Q: The target is the putative nuclease HARBI1 from Acanthomorphata.

Target sequence: MVVFPGHKPLRNIKEEFHRIAGLPNVMGCVDGTQIPITAPAENEADYVNRKSFHSINVKIICDAAYIVTNVEAKWPGSVHDSRIYRECSLSNRFARGEFDGYLLGDRGCPCQPSLLTPYPDPEPGPQQRFNVAHCRTRARVEMTIGTLKSRFQCLQKLRVTPERACDIIVACVVLHNIAIIRGEQHPAIRSR

Starting binder: MVRRATITITAGDAFTLDLSVEVDDDGTINLGERLEEKRPPTRSEFRRVFRRVVRFVRRLRRQ

The two are predicted to dock like this:
């Protein structure tokens, strides 16, 4: 049976992240993305994001190999990322001590014990080195989102109800993981 | 309450997907996939896998 942090032993996940830029004890990288939808029949304003289009605000967590291990596709586009991060059940599981490790988030993430974010004004030395390593490691989730949206063109605009859009988003994430597992080699930027 | 489900999806003789899904109380989804592939699936086979995944996810999210 597979549970968070997902598809392989936690030790292996941490080792793979460590190889990127030397950060120990990383279990995943967190990011959010807006998936456009057509204007819903009900509660339309809830789905309008800050860029003035209708969307679902989707949160993902990936491993070092671009596998999505956690996805939350339920929030209307107007909901801010900070609320989504604060209210997710995974935060409670970390608080209960279920995991020995950290997630990496961007500077917009709320302050939480197991969610590491960059130093806002890093002093020279260790803080700057941490920020560099953090940025290099989090490139994995940025690339994961980009690859997901490039592979599944329907994610450019889903012409369905919000509930069905969420079903499709999760299914696309599953198929994204399948494509990675199939050993689609690191496509040197131009695999199409 | 955490819900857990697995499904095995085959694409002809091309591959077998074992999909494990855990749905947390707030509806967030933890994923585990295992794939055994003998040949690349056709485009038609892949579309069928996608539709079966969508139906599985829908049932699990709605209970």
């Amino acid at each position: 049976m597979v549970v968070f942090p997902g598809h392989k032993p936690l030790r292996n996940i941490k080792e793979e992240f460590h190889r990127i830029a030397g950060l120990p004890n990383v279990m995943g990288c967190v990011d959010g993305t807006q998936i456009p939808i057509t204007a819903p029949a009900e509660n339309e304003a809830d789905y309008v994001n800050r860029k003035s289009f209708h969307s679902i605000n989707v949160k993902i967590i990936c491993d070092a190999a671009y596998i999505v291990t956690n996805v939350e596709a339920k929030w209307p586009g107007s909901v801010h990322d900070s609320r989504i991060y604060r209210e997710c059940s995974l935060s409670n599981r970390f608080a209960r001590g279920e995991f020995d490790g950290y997630l990496l988030g961007d500077r917009g993430c709320p302050c939480q014990p197991s969610l590491l974010t960059p130093y806002p004004d890093p002093e020279p030395g260790p803080q700057q080195r941490f920020n560099v390593a953090h940025c290099r490691t989090r490139a994995r989730v940025e690339m994961t989102i980009g690859t997901l949206k490039s592979r599944f063109q329907c994610l450019q605009k889903l012409r369905v109800t919000p509930e069905r859009a969420c079903d499709i988003i999760v299914a696309c994430v599953v198929l994204h993981n399948i494509a990675i597992i199939r050993g689609e080699q690191h496509p040197a930027i131009r695999s199409r | 309450m955490v819900r857990r489900a697995t499904i095995t999806i085959t694409a002809g003789d091309a591959f077998t997907l074992d999909l494990s899904v855990e749905v947390d109380d707030d509806g967030t989804i933890n994923l585990g996939e295992r794939l055994e592939e003998k040949r690349p699936p056709t485009r038609s086979e892949f579309r069928r896998v996608f539709r079966r995944v969508v139906r599985f996810v829908r049932r699990l999210r709605r209970q």

A: All structures and binding outcomes here are computed, and none has been checked by experiment.

Q: How does the binder mutant E33L+P41L+F50L+R58Q fare?

A: It is predicted to bind much worse than the start, which remains the incumbent. On the binder's third strand, leucine cannot make E33's hydrogen bond to target N177. On its helix, L50 reaches only target L175, where phenylalanine also covered A171 and C172. Loop residue L41 hardly meets target R182, while Q58 still rests on target D167. No single swap can be blamed.

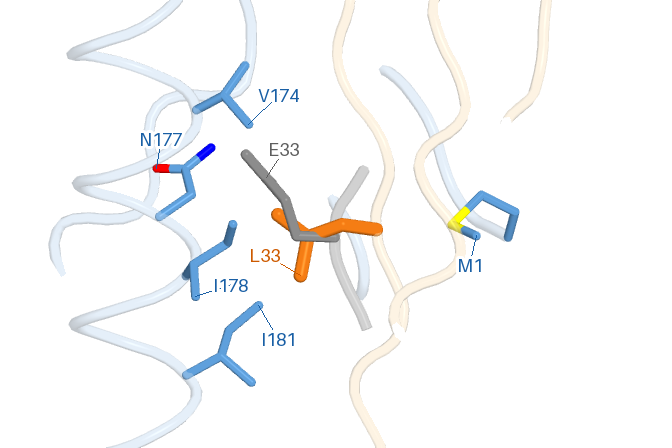
E33L near target V174, N177 and I181, with the old side chain gray, the new one orange and target residues blue. The close-ups each come from a single predicted structure, whose polar contacts are dashed; the text counts only contacts that most of the models share.

Q: What about V54L?

A: The calculation strongly favors it, making it the incumbent. Valine at this helix position touched only target A171, whereas leucine also reaches D167 and I168. The longer nonpolar side chain probably fills space left open against the target's helix.

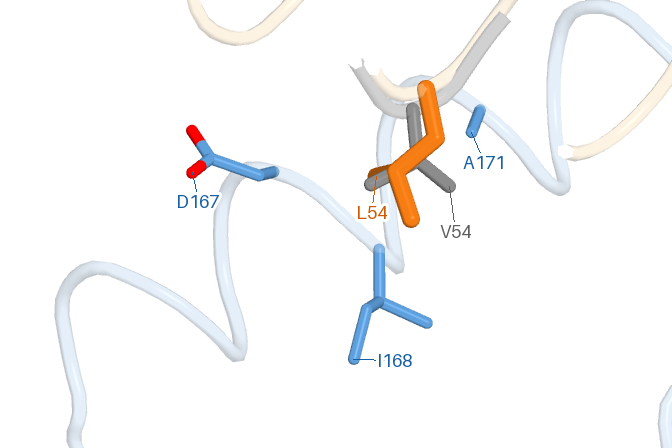
V54L with target D167, I168 and A171.

Q: And D24S+T28H+L35S+F50K?

A: This mutant is heavily disfavored. It has no reliably modelled position on the target, so its contacts are unknown. In the incumbent, strand residues D24 and T28 hydrogen-bond to target S89 and E72, L35 lies against target I181 and R182, and F50 covers target A171 and L175. Making those last two binder residues polar plausibly costs nonpolar packing, though neither swap is isolated.

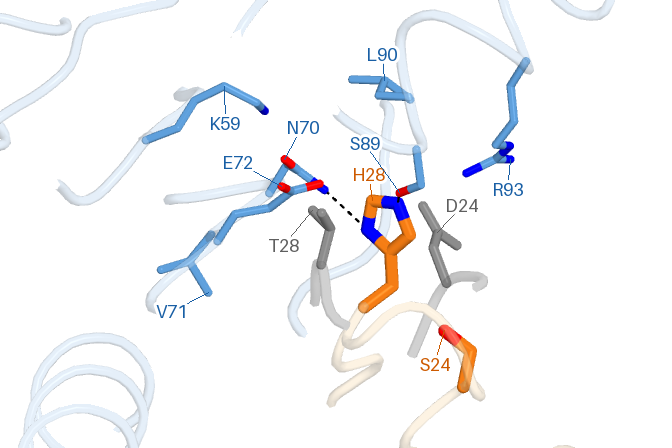
T28H and D24S with target E72, S89 and R93.

Q: What does L17A+D26S+R61T+R62Q do?

A: Predicted binding is far worse. The binder's helical arginines both formed salt bridges with target D167, and R62 another with E163; their neutral replacements offer only hydrogen bonds to D167. On the second strand, A17 largely gives up target I178, and loop residue S26 loses target S89. Lost charge pairing is a reasonable suspect among several.

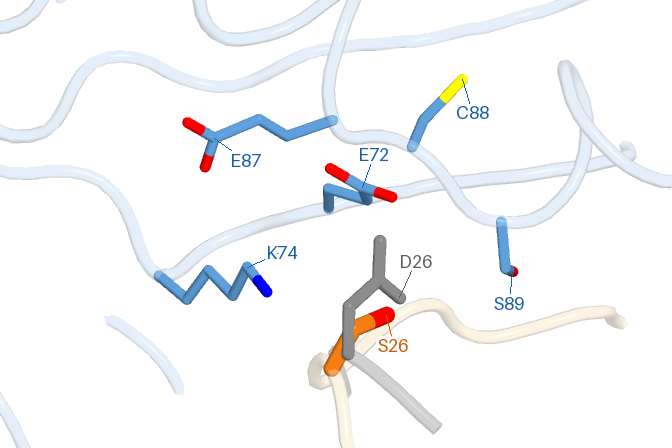
D26S with target E72, K74 and S89.

Q: How about P41F alone?

A: It is strongly disfavored. Like proline, phenylalanine in this binder loop lies against target R182, and it adds I178, while binder E33 loses a backbone hydrogen bond to target H7. These contacts hardly explain so large a drop. Proline restricts the backbone and may hold the loop in a useful shape.

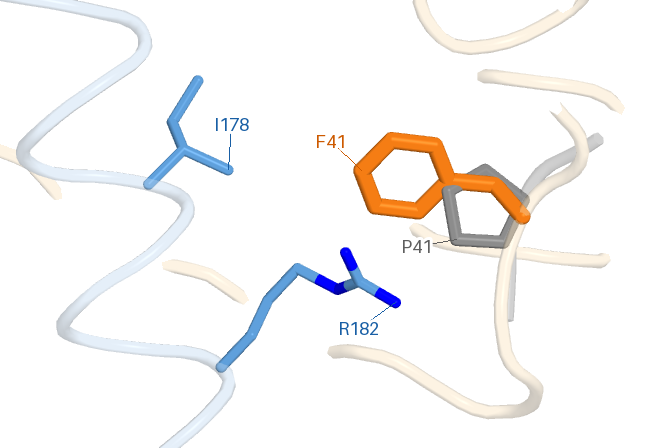
P41F with target I178 and R182.

Q: What happens with I29V+N30D+L31I+E37V?

A: The mutant is predicted to bind much worse. All four swaps lie on the binder's third strand, which keeps its backbone pairing with target V71 and T69. V37 forfeits glutamate's salt bridge to target R182. D30 gains one with target R93, but binder E22 loses its own to that arginine. Any of these shifts might contribute.

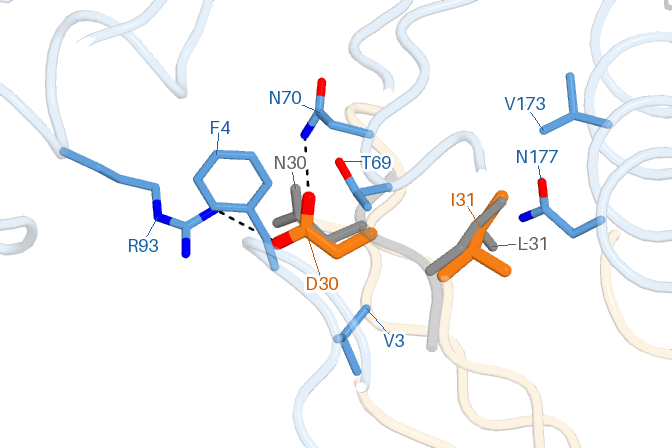
L31I and N30D with target F4, T69, N70 and R93.

Q: And I29S?

A: The calculation disfavors it by a wide margin. Serine preserves the backbone hydrogen bond to target V71 but loses isoleucine's packing against target V71 and V170. Strand pairing alone seems insufficient: those valines appear to need a nonpolar partner.

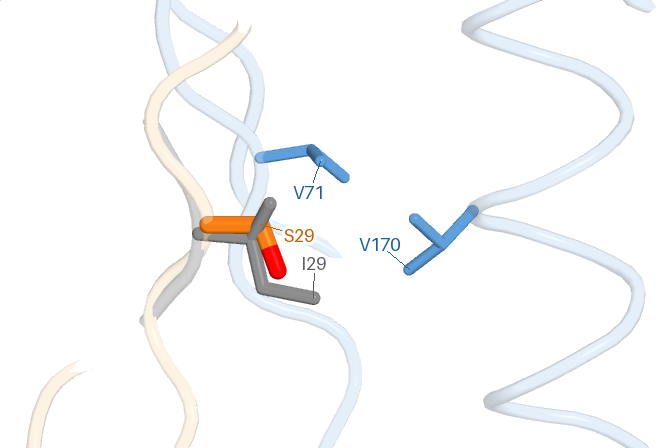
I29S with target V71 and V170.

Q: What comes of E33N?

A: It is predicted to bind far worse. Asparagine still hydrogen-bonds to target N177, but it no longer lies against N177 and V174, and the backbone bond to target H7 disappears. Glutamate's extra length may let it pack and hydrogen-bond at once.

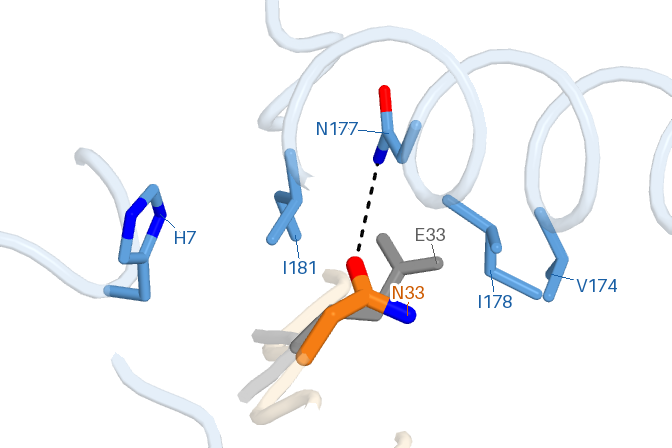
E33N with target H7, V174 and N177.

Q: How does D26S+N30T do?

A: It is favored and becomes the incumbent. Serine removes a negative charge close to target E72 and this time keeps the loop's hydrogen bonds to both K74 and S89 of the target. T30 retains the bond to target N70 and touches target P5 in place of V3; threonine also suits strands. Relieved repulsion is a plausible reason, but the swaps share the credit.

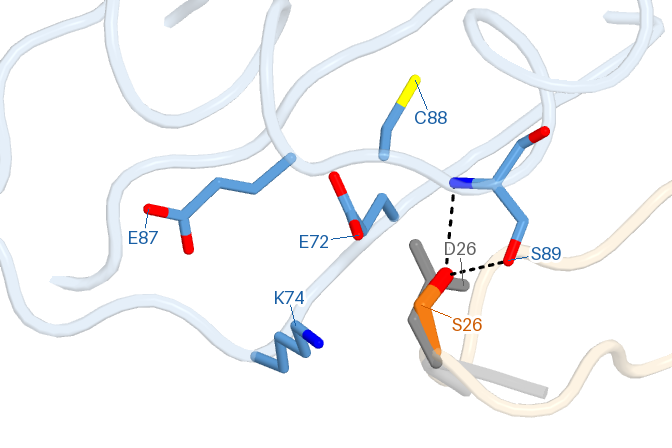
D26S with target E72, K74 and S89.

Q: What about L31I+K38H?

A: Predicted binding is about the same, so the incumbent stays. Isoleucine repeats leucine's backbone bond to target T69 and its packing on target V174. Binder loop position 38 has no lasting contact with the target as either residue.

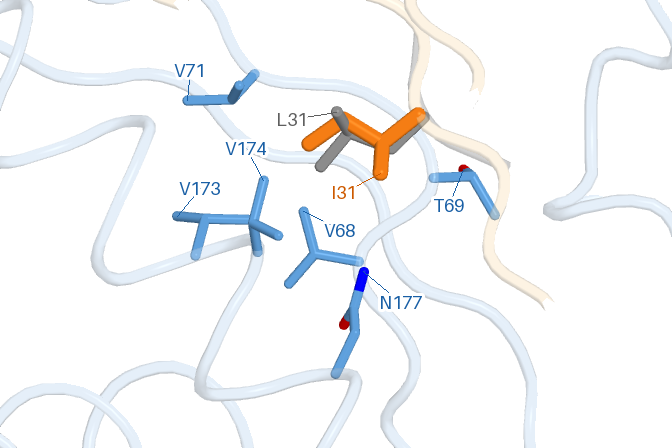
L31I with target T69 and V174.

Q: And L31I by itself?

A: The calculation has no real preference, and the swap is not kept. The contacts with target T69 and V174 persist, suggesting that either nonpolar shape fits here.

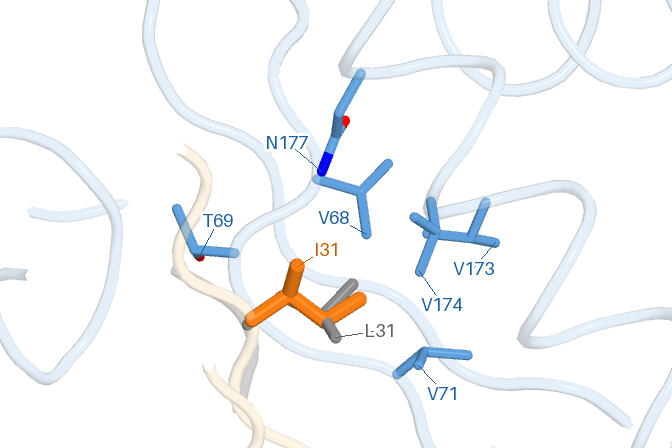
L31I on its own, with target T69 and V174.

Q: K38H by itself?

A: It is neither favored nor disfavored, and the incumbent stands. Neither lysine nor histidine steadily engages the target, which probably explains the indifference.

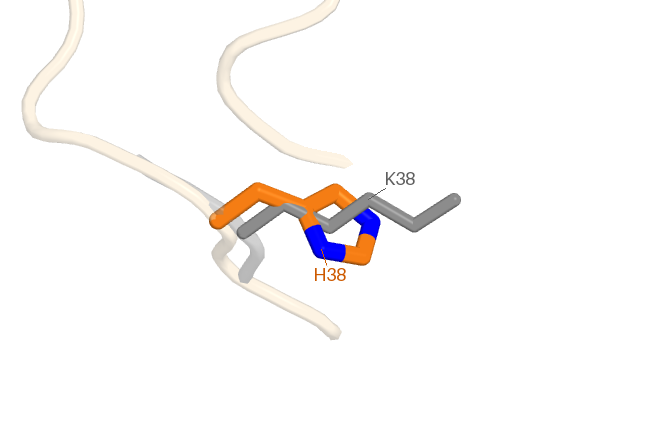
K38H, with no target residue near enough to draw.

Q: What does S20A+V53A do?

A: This mutant is predicted to bind much worse. Valine on the binder's helix lay against target A171, V174 and L175, whereas alanine only grazes V174. On the second strand, A20 mostly loses target F4. A hollow in the nonpolar interface is a likely cost, though the swaps are not separated.

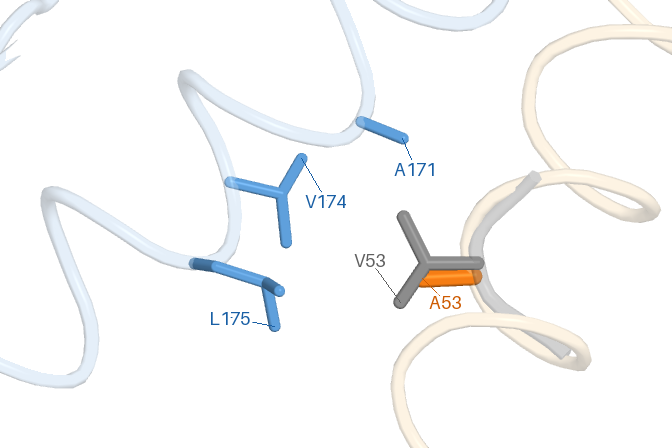
V53A with target A171, V174 and L175.

Q: How about L17V+F46L+L54G+R62Q?

A: It is disfavored. V17 still meets target I178, but the binder's helix gives up several contacts. L46 loses target L175, G54 keeps just a trace of contact with target A171, and Q62 drops the salt bridges to target E163 and D167. Glycine also tends to loosen helices. Undoing the earlier gain at position 54 probably accounts for part of the decline.

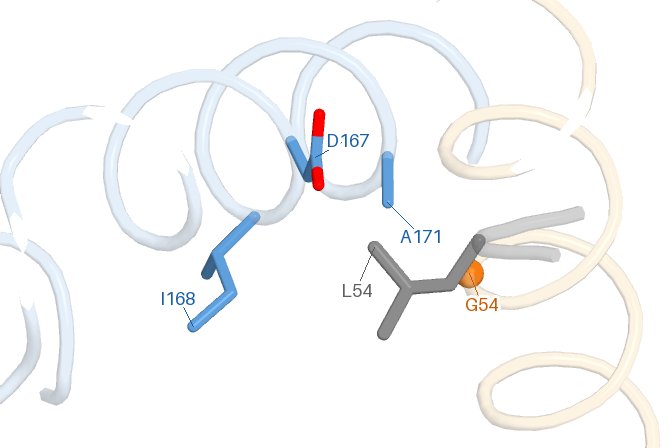
L54G with target D167, I168 and A171.

Q: And V57Y?

A: Predicted binding hardly changes, so valine stays. Tyrosine on the helix keeps target V170 and adds D167, while binder R61 loses its packing on target C166. The ring seems to be accommodated without net benefit.

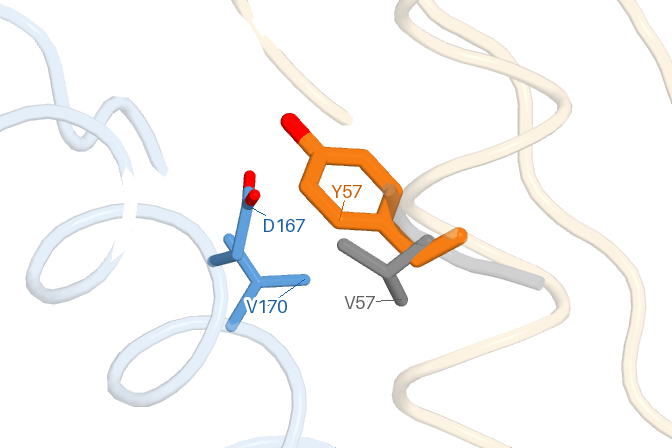
V57Y with target D167 and V170.

Q: What about V53I?

A: It comes out level with the incumbent in the calculation and is not kept. Isoleucine lies against target A171 and V174 but misses L175, which valine touched. The extra carbon apparently buys little here.

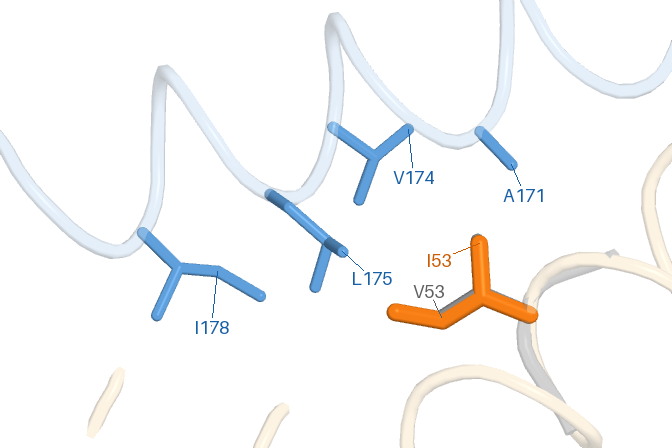
V53I with target A171, V174 and L175.

Q: How does V21L+V23L+L31I+V53I fare?

A: It is predicted to bind better and takes over as the incumbent. I53 covers the same three target residues as valine, and I31 keeps its backbone bond to target T69 but loses V174. On the second strand, L21 only brushes target V174, where valine brushed F4, and position 23 still has no lasting target contact. The contacts do not explain the gain. Since L31I and V53I were each neutral alone, the new leucines or the combination may improve the binder's internal packing.

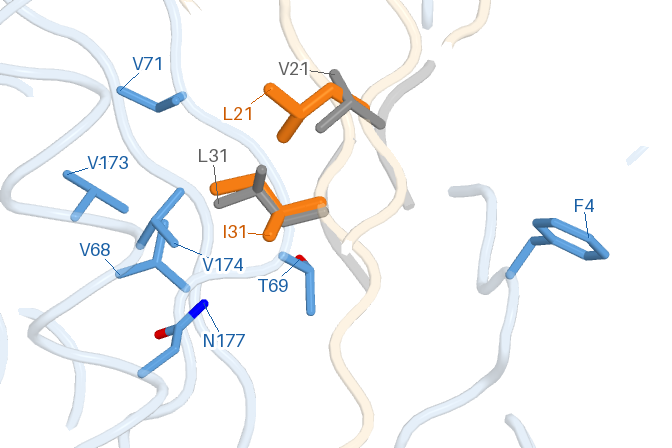
L31I and V21L with target F4, T69 and V174.

Q: Which design is best overall?

A: This last incumbent, which carries V21L+V23L+D26S+N30T+L31I+V53I+V54L. It has a confidently modelled interface and is predicted to bind far better than the start.

Final sequence: MVRRATITITAGDAFTLDLSLELDDSGTITIGERLEEKRPPTRSEFRRVFRRILRFVRRLRRQ

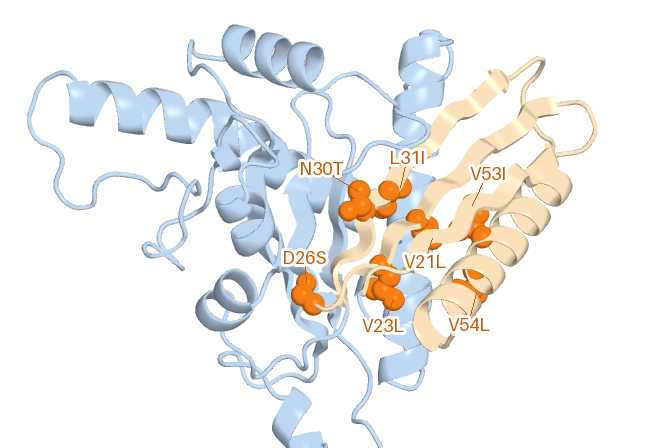
The final complex, with the target pale blue, the binder pale orange and side chains that differ from the start as orange spheres.

Q: What does this target want from a binder?

A: The predictions favor nonpolar side chains against the target's helix from D167 to I178. Leucine at binder position 54 is the clearest gain. The best design surrounds it with F46, F50, valine or isoleucine at 53, and V57, with strand residues L17 and L19 alongside.

They also favor a strand paired with target T69 and V71, carrying isoleucine at 29, leucine or isoleucine at 31, and glutamate at 33 to reach target N177. Proline is preferred at 41. S26 and T30 are favored as a pair, hydrogen-bonding to target S89 and N70 with no negative charge at 26 beside target E72. Charge pairs edge the interface: binder R58 and R61 with target D167, and binder E37 with target R182, although no single swap tests them.

The calculation argues against serine at 29, asparagine at 33 and phenylalanine at 41. Mutants that shrink the helix's nonpolar residues or remove its arginines are disfavored too, though always alongside other swaps. Extra bulk, as at 57, does not by itself improve predicted binding.